Scientist: How does an antibody grip a site where exposed strands mix greasy side chains with charged ones, which are costly to take out of water? Our target is small ribosomal subunit protein uS17 from Nitrosospira multiformis.

Target sequence: MSEANLNRTLSGKVVSDKMNKTITVLVERKVKHPLYGKIMVRSKKYHVHDEANEFHTGDVVVIEECRPLSKTKAWRVVKLMQKAEQVS

Starting antibody Fv: VH: QVQLQESGPGLVKPSETLSLTCTVSGGSIRRGASSWIRQPPGKGLEWIGYIRGSGRANYNPSLKSRVTISVDTAKNQFSLNLNSVTAADTAVYYCAREGYDSSRPPGLVINSYVWGQGTPVTVSS VL: DIVMTQSPLSLPVTPGEPASMSCRSSQSVVVSTEYTLLDWYLQKPGQSPQLLIYLASNRASGVSDRFSGSGSGTNFTLKISRVEAEDVGVYYCMQHLHYPYTFGPGTKVDIK

Computed backbone of the complex, before any changes:
């Protein structure tokens, strides 16, 4: 059944929070190798808007597609799914 | 534990502005979403909107023209203003925030609400 | 808006017996096949809603193992293995993937 999503959403792990108001989120997907049938992992990094610098490396987030905020940033964080473990 | 308490007048006249405040203890409103939800008498729940510590808000389109949610991070409070109220706005108003399940590793954020006790608001002359 | 529906709207129950109720969303509430952003709340008479089940199938802290949630995509079920008198109230499902967040109309559980 075809469903119309309001916005595209993805989940992934924050792999960099070093930029102001921007995080880098690694989104992985599993694909089946067409010849051998092995499950392969494909990944893509997204630049994601974080206005308050709220999210940090290791956090798991849901992101959604939005109107471009810059040439490379058309995603924003919807919610936090897991907090990174803090080492103290 | 995070605790939330609504405060504000319980009676508001038609056409006036309903103003409520939620005071948060046991956690900082600088992180996460702070939300308002309402329930008319004998009816279901309606999400009004949220605000983040940055001031970014998102509102239910059904109320967007009349609603403002604001945050005061210094007081650890967030507030609801609903303009031009009518009898249809009579409800119990709840504040809520994102919670997480600390009994599960690693600190899973539930993205489900921890609710205040609710405050009834009647719109009547 | 994602429309949430629940069935039945009224569910009379007998203590000691199982009970089941359903929730349907007008669109998928699953992100990346990993997270199902569907929660169940119980509102006991005179109280605020309290979380029972999060992410479709996880019991909240302190919730009896008599409650279980299942389903994915657009169809979800809440089950009570043995109903007790304290289970009376209105059960709401809520999706929190797409704004505005939306609730189902509720299933009112009462003792026969």
């Amino acid at each position: 059944m075809s469903e119309a999503n309001l916005n595209r959403t993805l989940s992934g792990k924050v792999v960099s929070d070093k930029m102001n108001k921007t995080i880098t989120v690694l989104v992985e997907r599993k694909v089946k190798h067409p010849l051998y049938g092995k499950i392969m992992v494909r990944s893509k990094k997204y630049h994601v808007h974080d206005e308050a610098n709220e999210f940090h490396t290791g956090d798991v987030v849901v992101i959604e597609e939005c109107r471009p905020l810059s040439k490379t940033k058309a995603w924003r964080v919807v919610k936090l799914m897991q907090k990174a473990e803090q080492v103290s | 534990q995070v605790q939330l308490q609504e405060s504000g007048p319980g009676l508001v006249k038609p056409s006036e502005t309903l103003s409520l405040t939620c005071t948060v203890s046991g956690g900082s409103i600088r992180r996460g979403a702070s939300s308002w939800i309402r329930q008319p008498p004998g009816k279901g729940l309606e999400w009004i909107g949220y605000i983040r510590g940055s001031g970014r808000a998102n509102y239910n389109p059904s109320l967007k023209s009349r609603v403002t949610i604001s945050v005061d991070t210094a007081k650890n409070q967030f507030s609801l203003n609903l303009n031009s109220v009518t009898a249809a706005d009579t409800a119990v108003y709840y504040c809520a925030r994102e919670g997480y399940d600390s009994s599960r590793p690693p600190g899973l954020v539930i993205n489900s609400y921890v609710w205040g006790q609710g405050t009834p608001v009647t719109v009547s002359s | 808006d994602i429309v949430m529906t629940q069935s039945p709207l009224s569910l009379p129950v007998t203590p000691g017996e199982p009970a089941s109720m359903s929730c349907r969303s007008s669109q998928s509430v699953v992100v990346s096949t990993e997270y199902t952003l569907l929660d169940w709340y119980l509102q006991k008479p005179g109280q605020s809603p309290q979380l029972l089940i999060y992410l479709a199938s996880n019991r909240a802290s302190g919730v009896s193992d008599r409650f279980s949630g299942s389903g994915s995509g657009t169809n979800f079920t809440l089950k009570i293995s043995r109903v007790e008198a304290e289970d009376v109230g209105v059960y709401y499902c809520m999706q929190h993937l797409h704004y505005p967040y939306t609730f189902g109309p509720g299933t009112k559980v009462d003792i026969k």

Colleague: It has to cover nonpolar surface while finding partners for the polar groups it buries. All structures and binding effects we discuss are computed, not measured. Numbering runs sequentially along each chain rather than by an antibody scheme, and binder residues carry VH or VL.

Scientist: Does VH Arg56Tyr/VL Tyr35Phe render the binder less effective?

Colleague: No, it is predicted to be about equally effective, so the baseline stays. VH Tyr56 removes a like charge near target Arg76 and hydrogen-bonds to target Glu64, but VH Arg31 loses its salt bridge to target Asp59. VL Phe35 keeps the same packing without the hydroxyl.

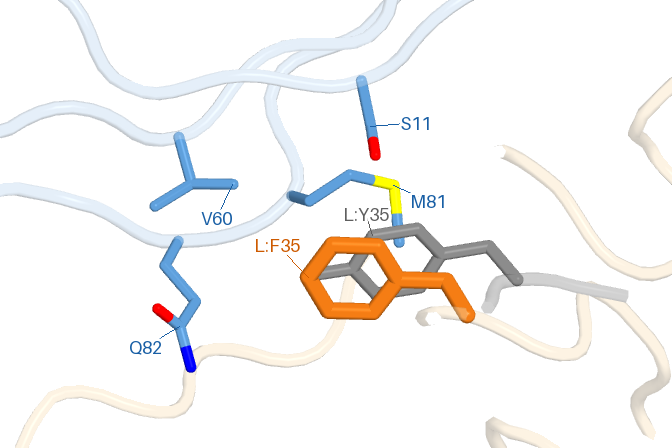
VL Tyr35Phe, with the old side chain gray, the new one orange, and target Ser11, Val60, Met81 and Gln82 blue. The close-ups each come from a single predicted structure, whose polar contacts are dashed; only those that persist from model to model count as bonds in the text.

Scientist: Could VH Asn111Asp/VL Gln27Lys weaken the interaction?

Colleague: Unlikely; predicted binding stays similar, and neither replacement is kept. Neither new charge finds a firm partner: VH Asp111 only grazes target Lys79, and VL Lys27 loses glutamine's faint contact with the target's N-terminal segment.

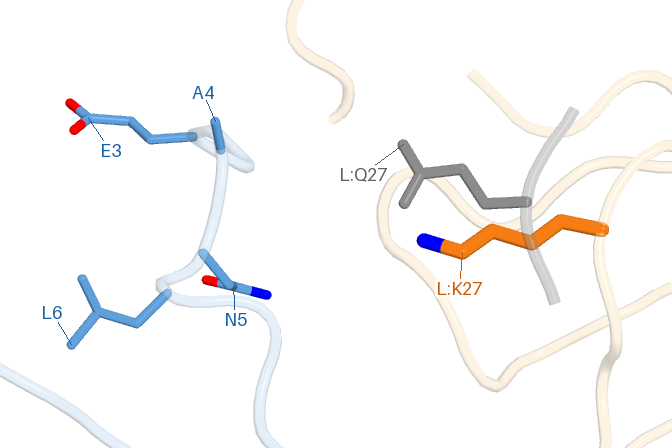
VL Gln27Lys beside target Glu3, Ala4, Asn5 and Leu6.

Scientist: Is the VH Arg52Ser/VL Val31Ala variant going to bind worse?

Colleague: Yes, far worse by prediction. In the baseline, VH Arg52 in CDR-H2 forms a salt bridge with target Glu54, while VL Val31 in CDR-L1 nestles against target Thr9, Leu10, Ser11 and Val62. Shortening both plausibly removes two anchors, but the variant cannot be placed reliably.

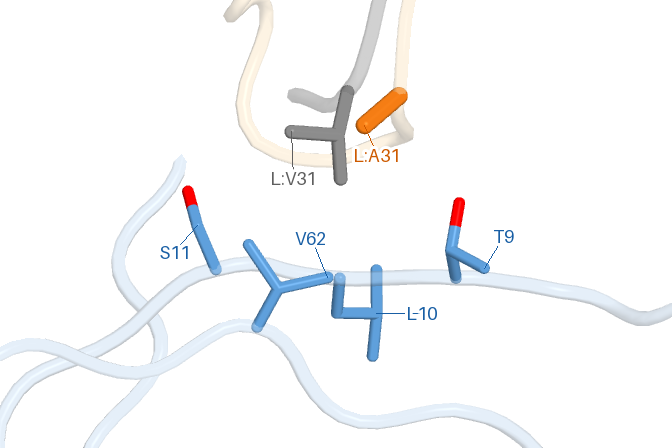
VL Val31Ala, laid onto the baseline pose, with target Thr9, Leu10, Ser11 and Val62.

Scientist: Does binding survive VH Gly107Glu/VL Ser32Leu intact?

Colleague: Yes, intact as modelled, with the baseline unchanged. VH Glu107 gains a salt bridge and a backbone hydrogen bond with target Lys83. VL Leu32 trades a hydrogen bond to target Ser11 for packing, and contacts lost elsewhere may offset the gains.

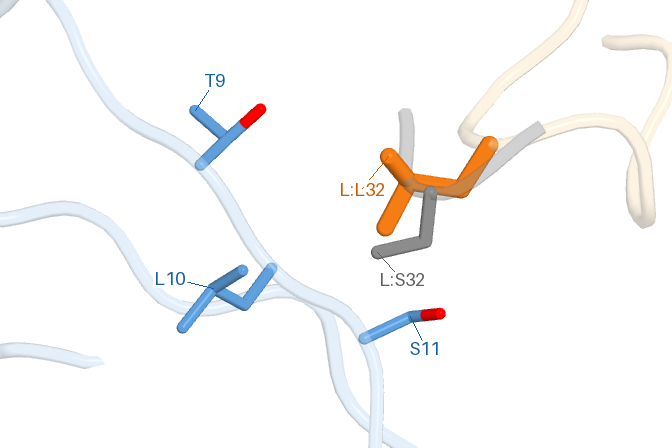
VL Ser32Leu beside target Thr9, Leu10 and Ser11.

Scientist: Verdict on VH Leu108Pro/VL Val30Gln?

Colleague: Beneficial in the prediction, and this becomes the baseline. VH Pro108, like the leucine, only brushes target Met81 and Gln82, and VL position 30 has no lasting contact either way. Neighbouring VH Gly107 gains a backbone hydrogen bond with target Lys83, so proline may shape CDR-H3, though neither replacement is isolated.

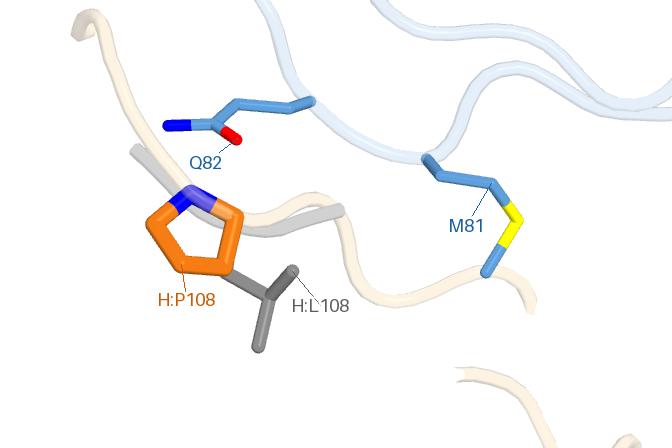
VH Leu108Pro near target Met81 and Gln82.

Scientist: Does VL His98Lys/VL Tyr101Trp make the binder less effective?

Colleague: Yes, predicted binding falls. In CDR-L3, VL Lys98 exchanges packing against target Leu6 for a hydrogen bond to the backbone of target Asn7. VL Trp101 lacks the hydroxyl that bonded to target Lys79, possibly leaving that charge less well satisfied.

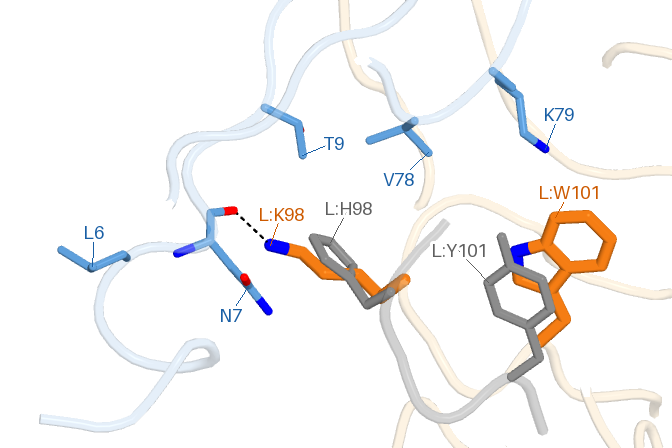
VL His98Lys/VL Tyr101Trp with target Leu6, Asn7 and Lys79.

Scientist: Could VH Arg31Ser/VL Tyr99Thr weaken the interaction?

Colleague: Unlikely; it is expected to strengthen it, and both join the baseline. The smaller residues themselves touch the target less. The benefit may be indirect, since VH Tyr100, Gly107 and Pro108 gain hydrogen bonds to target Leu80, Gln82 and Lys83 respectively, although VH Gly107 gives up its earlier one.

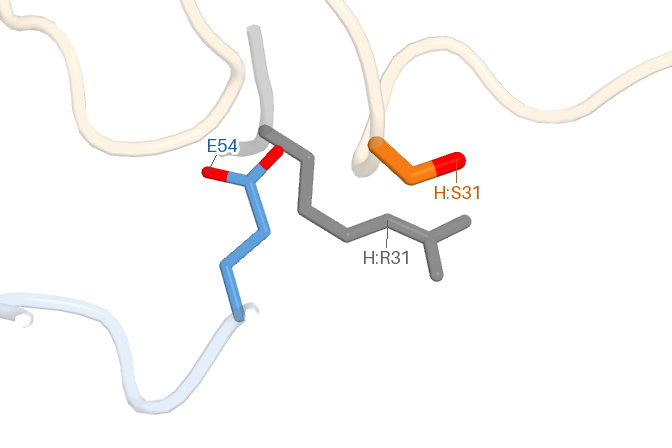
VH Arg31Ser beside target Glu54.

Scientist: Is the VH Ile110Val/VL Val31Phe variant going to bind worse?

Colleague: Yes, much worse in the model, and the pose shifts. VH Val110 loses isoleucine's packing against target Lys79 and Met81, plus the backbone hydrogen bond with the latter. VL Phe31 retains only target Ser11 and Val62, suggesting that the ring is too bulky for valine's niche.

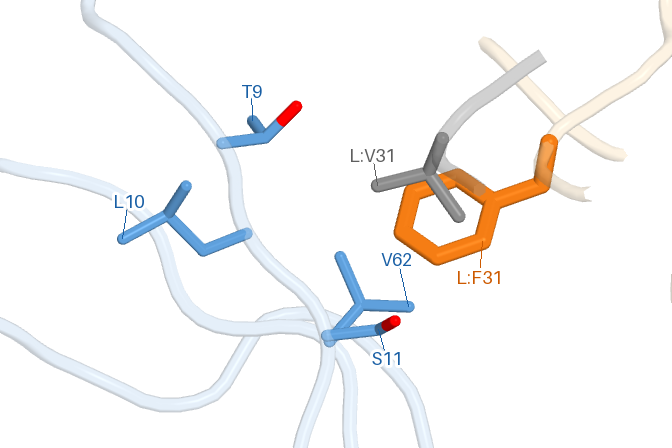
VL Val31Phe with target Thr9, Leu10, Ser11 and Val62.

Scientist: Does binding survive VH Ser31Leu/VH Gly107Tyr intact?

Colleague: Yes, computed binding is about level, so the baseline holds. VH Leu31 rests against target Lys83, while VH Tyr107 swaps a hydrogen bond to target Gln82 for packing against target Ala84. New packing may simply balance lost polar contacts.

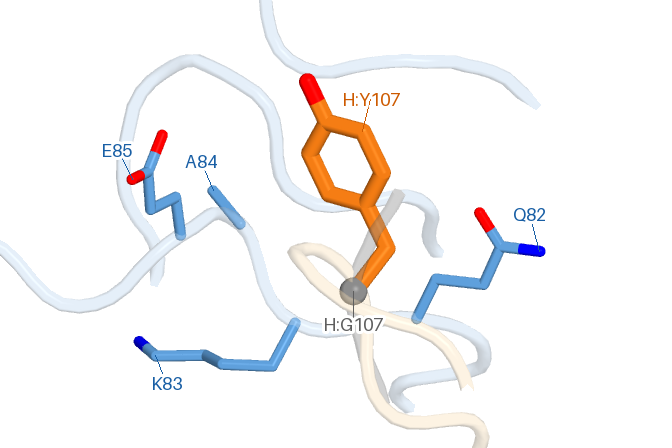
VH Gly107Tyr near target Gln82, Lys83, Ala84 and Glu85.

Scientist: Verdict on VH Val109Leu/VL Leu97Ile?

Colleague: Detrimental, by prediction. VH position 109 moves its packing from target Gln82 to Leu80, and VH Tyr100 loses both its hydrogen bond and its packing there, perhaps displaced by the longer side chain. VL position 97 remains marginal, near target Thr9.

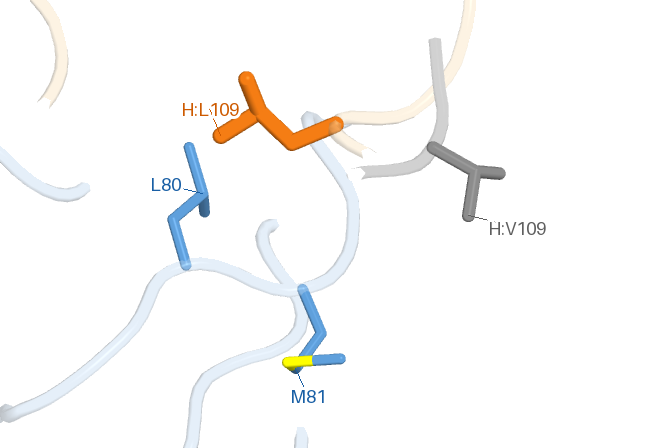
VH Val109Leu near target Leu80 and Met81, with the old binder laid onto the new pose.

Scientist: Does VH Gly32Leu/VH Gly107Pro render the binder less effective?

Colleague: No, more effective as modelled, making this the baseline. VH Pro107 keeps the backbone hydrogen bond to target Gln82 and may stiffen the loop. VH Leu32 loses glycine's bond to target Glu54, but VH Ser54 gains one, and VH Arg52 settles against target Glu54 and Phe55. Either replacement could be responsible.

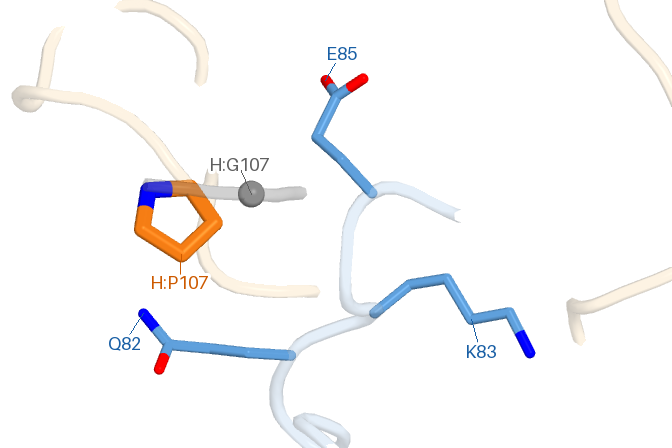
VH Gly107Pro with target Gln82, Lys83 and Glu85.

Scientist: Could VL Leu97Ile/VL Tyr101Ser weaken the interaction?

Colleague: Yes, weakening is predicted. VL Ile97 loosens the packing against target Thr9, and VL Ser101 seems too short to reach target Lys79. That hydrogen bond has now vanished in two weaker variants, but VL Leu97Ile also appears in two, so the blame is unresolved.

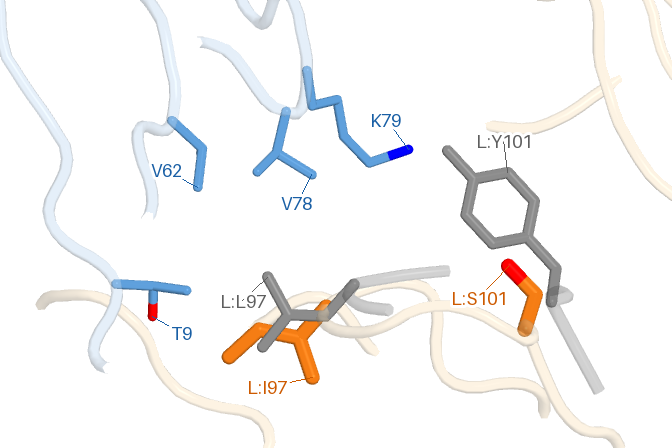
VL Leu97Ile/VL Tyr101Ser with target Thr9, Val62, Val78 and Lys79.

Scientist: Is the VH Arg52Glu/VL His96Phe variant going to bind worse?

Colleague: Yes, the predicted loss is large. VH Glu52 forfeits the salt bridge and probably repels target Glu54, which also loses its pairing with VH Arg56. VL Phe96 still lies against target Lys79 but makes neither of histidine's hydrogen bonds.

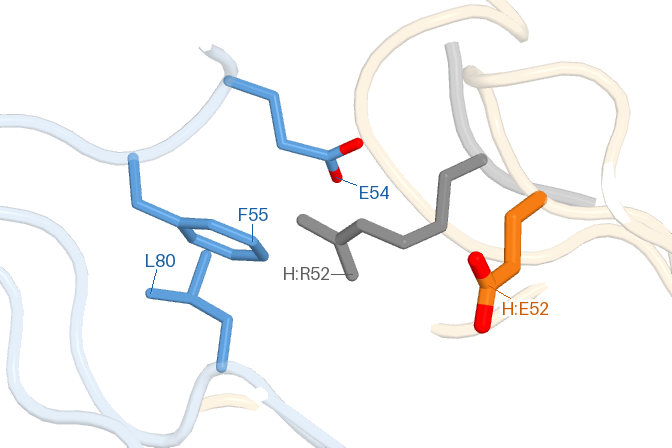
VH Arg52Glu with target Glu54, Phe55 and Leu80.

Scientist: Does binding survive VL Val31Thr/VL His96Trp intact?

Colleague: No, it weakens in the model, despite new hydrogen bonds from CDR-L1. VL Thr31 is valine-shaped but keeps only target Val62, suggesting that a hydroxyl suits this spot less than a methyl. VL Trp96 retains packing and the backbone bond to target Lys79 but loses the side-chain bond.

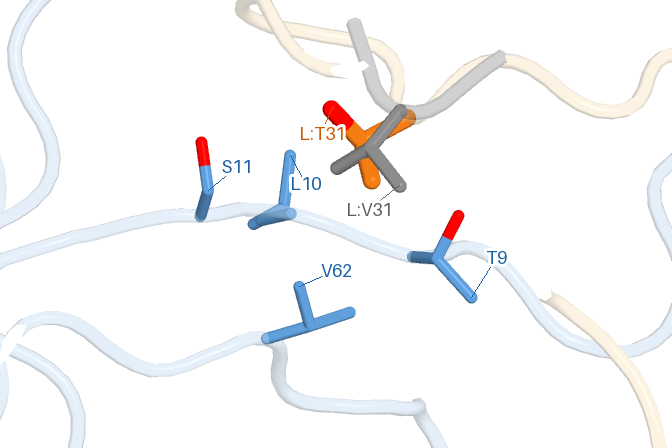
VL Val31Thr with target Thr9, Leu10, Ser11 and Val62.

Scientist: Verdict on VH Arg52Leu/VL Val31Ala?

Colleague: Detrimental to predicted binding. VH Leu52 has no charge to offer target Glu54 and also loses contact with target Phe55. VL Ala31 gains a backbone hydrogen bond to target Thr9 but packs only against target Val62, apparently too small to fill valine's place.

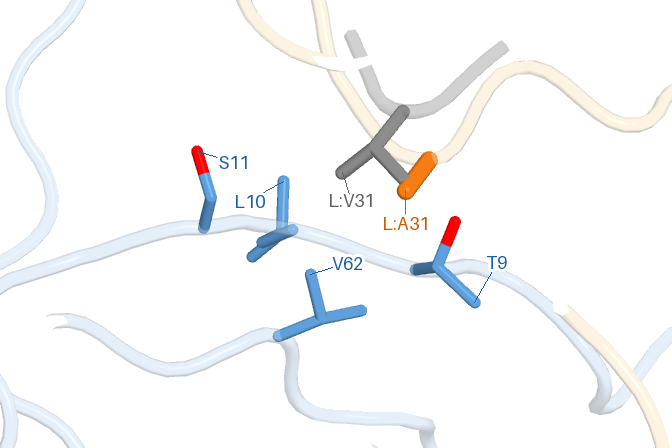
VL Val31Ala with target Thr9, Leu10, Ser11 and Val62.

Scientist: Does VH Ile110Val/VL His96Asn make the binder less effective?

Colleague: No, about equally effective by prediction, and the baseline stands. VH Val110 preserves the packing against target Leu80 and Met81 and the backbone bond, which points to VL Phe31 as the likelier cause of the earlier pose shift. VL Asn96 loses only the side-chain bond to target Lys79, so that bond looks dispensable.

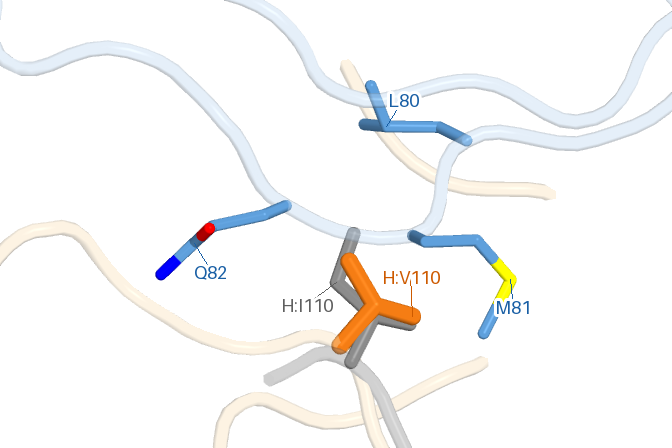
VH Ile110Val beside target Leu80, Met81 and Gln82.

Scientist: Could VH Tyr50Gln/VH Arg52His weaken the interaction?

Colleague: Yes, it is expected to. VH Gln50 loses only a glancing contact with target Val78. VH His52, shorter than arginine and mostly uncharged, loses the salt bridge to target Glu54 and the packing against target Phe55, probably the greater cost.

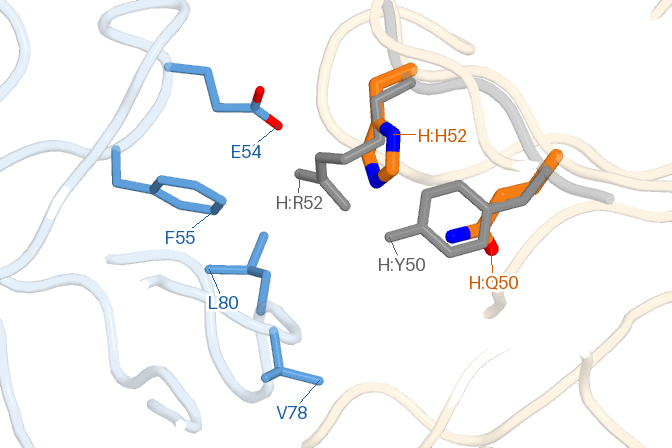
VH Tyr50Gln/VH Arg52His with target Glu54, Phe55, Val78 and Leu80.

Scientist: Is the VH Ser54Tyr/VL Val31Asn variant going to bind worse?

Colleague: Yes, far worse as computed. VH Tyr54 drops serine's hydrogen bond to target Glu54, and the salt bridge from VH Arg56 goes too. Polar VL Asn31 merely skims the patch that valine covered, so both regions may contribute.

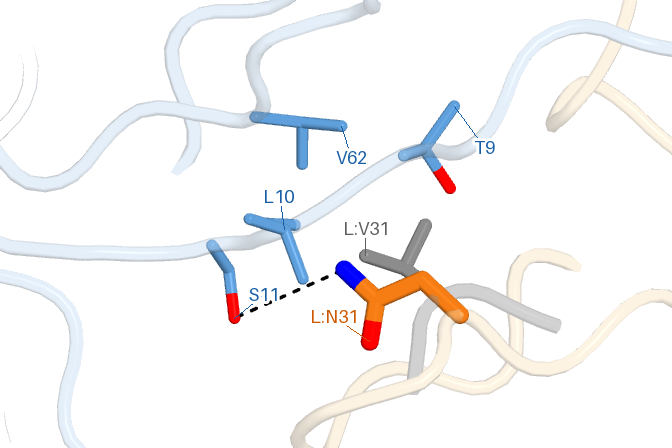
VL Val31Asn with target Thr9, Leu10, Ser11 and Val62.

Scientist: Which design comes out best overall?

Colleague: The baseline carrying VH Arg31Ser/Gly32Leu/Gly107Pro/Leu108Pro and VL Val30Gln/Tyr99Thr. It is predicted to bind far better than the start, with moderate confidence in the modelled interface.

Final sequence: VH: QVQLQESGPGLVKPSETLSLTCTVSGGSIRSLASSWIRQPPGKGLEWIGYIRGSGRANYNPSLKSRVTISVDTAKNQFSLNLNSVTAADTAVYYCAREGYDSSRPPPPVINSYVWGQGTPVTVSS VL: DIVMTQSPLSLPVTPGEPASMSCRSSQSVQVSTEYTLLDWYLQKPGQSPQLLIYLASNRASGVSDRFSGSGSGTNFTLKISRVEAEDVGVYYCMQHLHTPYTFGPGTKVDIK

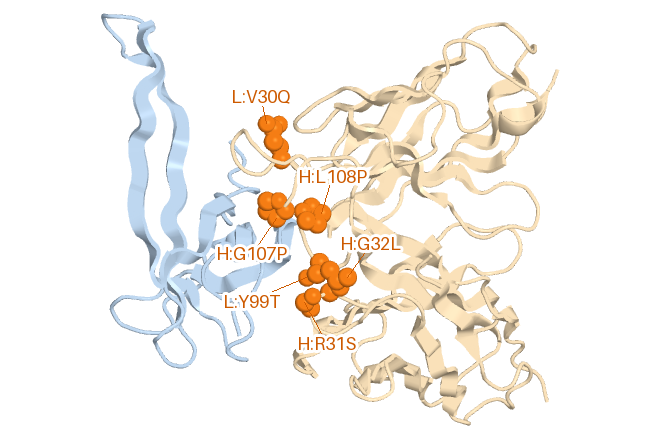
The final complex, with the target pale blue, the binder pale orange and side chains that differ from the start as orange spheres.

Scientist: What does this target want from a binder?

Colleague: Replacements come in pairs here, so individual preferences are inferences. The predictions favor a compact, branched, nonpolar residue, VL Val31, against target Thr9, Leu10, Ser11 and Val62. At target Glu54 they favor the long, positive VH Arg52, supported by VH Ser54 and Arg56. Target Lys79 is met by acidic VH Glu98, the VL Tyr101 hydroxyl and the backbone of VL position 96, where histidine or asparagine serves.

Around target Met81, they favor hydrophobic cover from VL Tyr35, Leu37 and Leu55, with isoleucine or valine at VH position 110 pairing backbone to backbone. The improvements appear largely indirect, and prolines at VH positions 107 and 108 may help by shaping CDR-H3.

They disfavor variants with a smaller, bulkier or polar residue at VL position 31, or without VH Arg52 or VL Tyr101. Phenylalanine or tryptophan at VL position 96, tyrosine at VH position 54, VH Val109Leu and VL Leu97Ile are also suspect, though their partner replacements may explain those losses.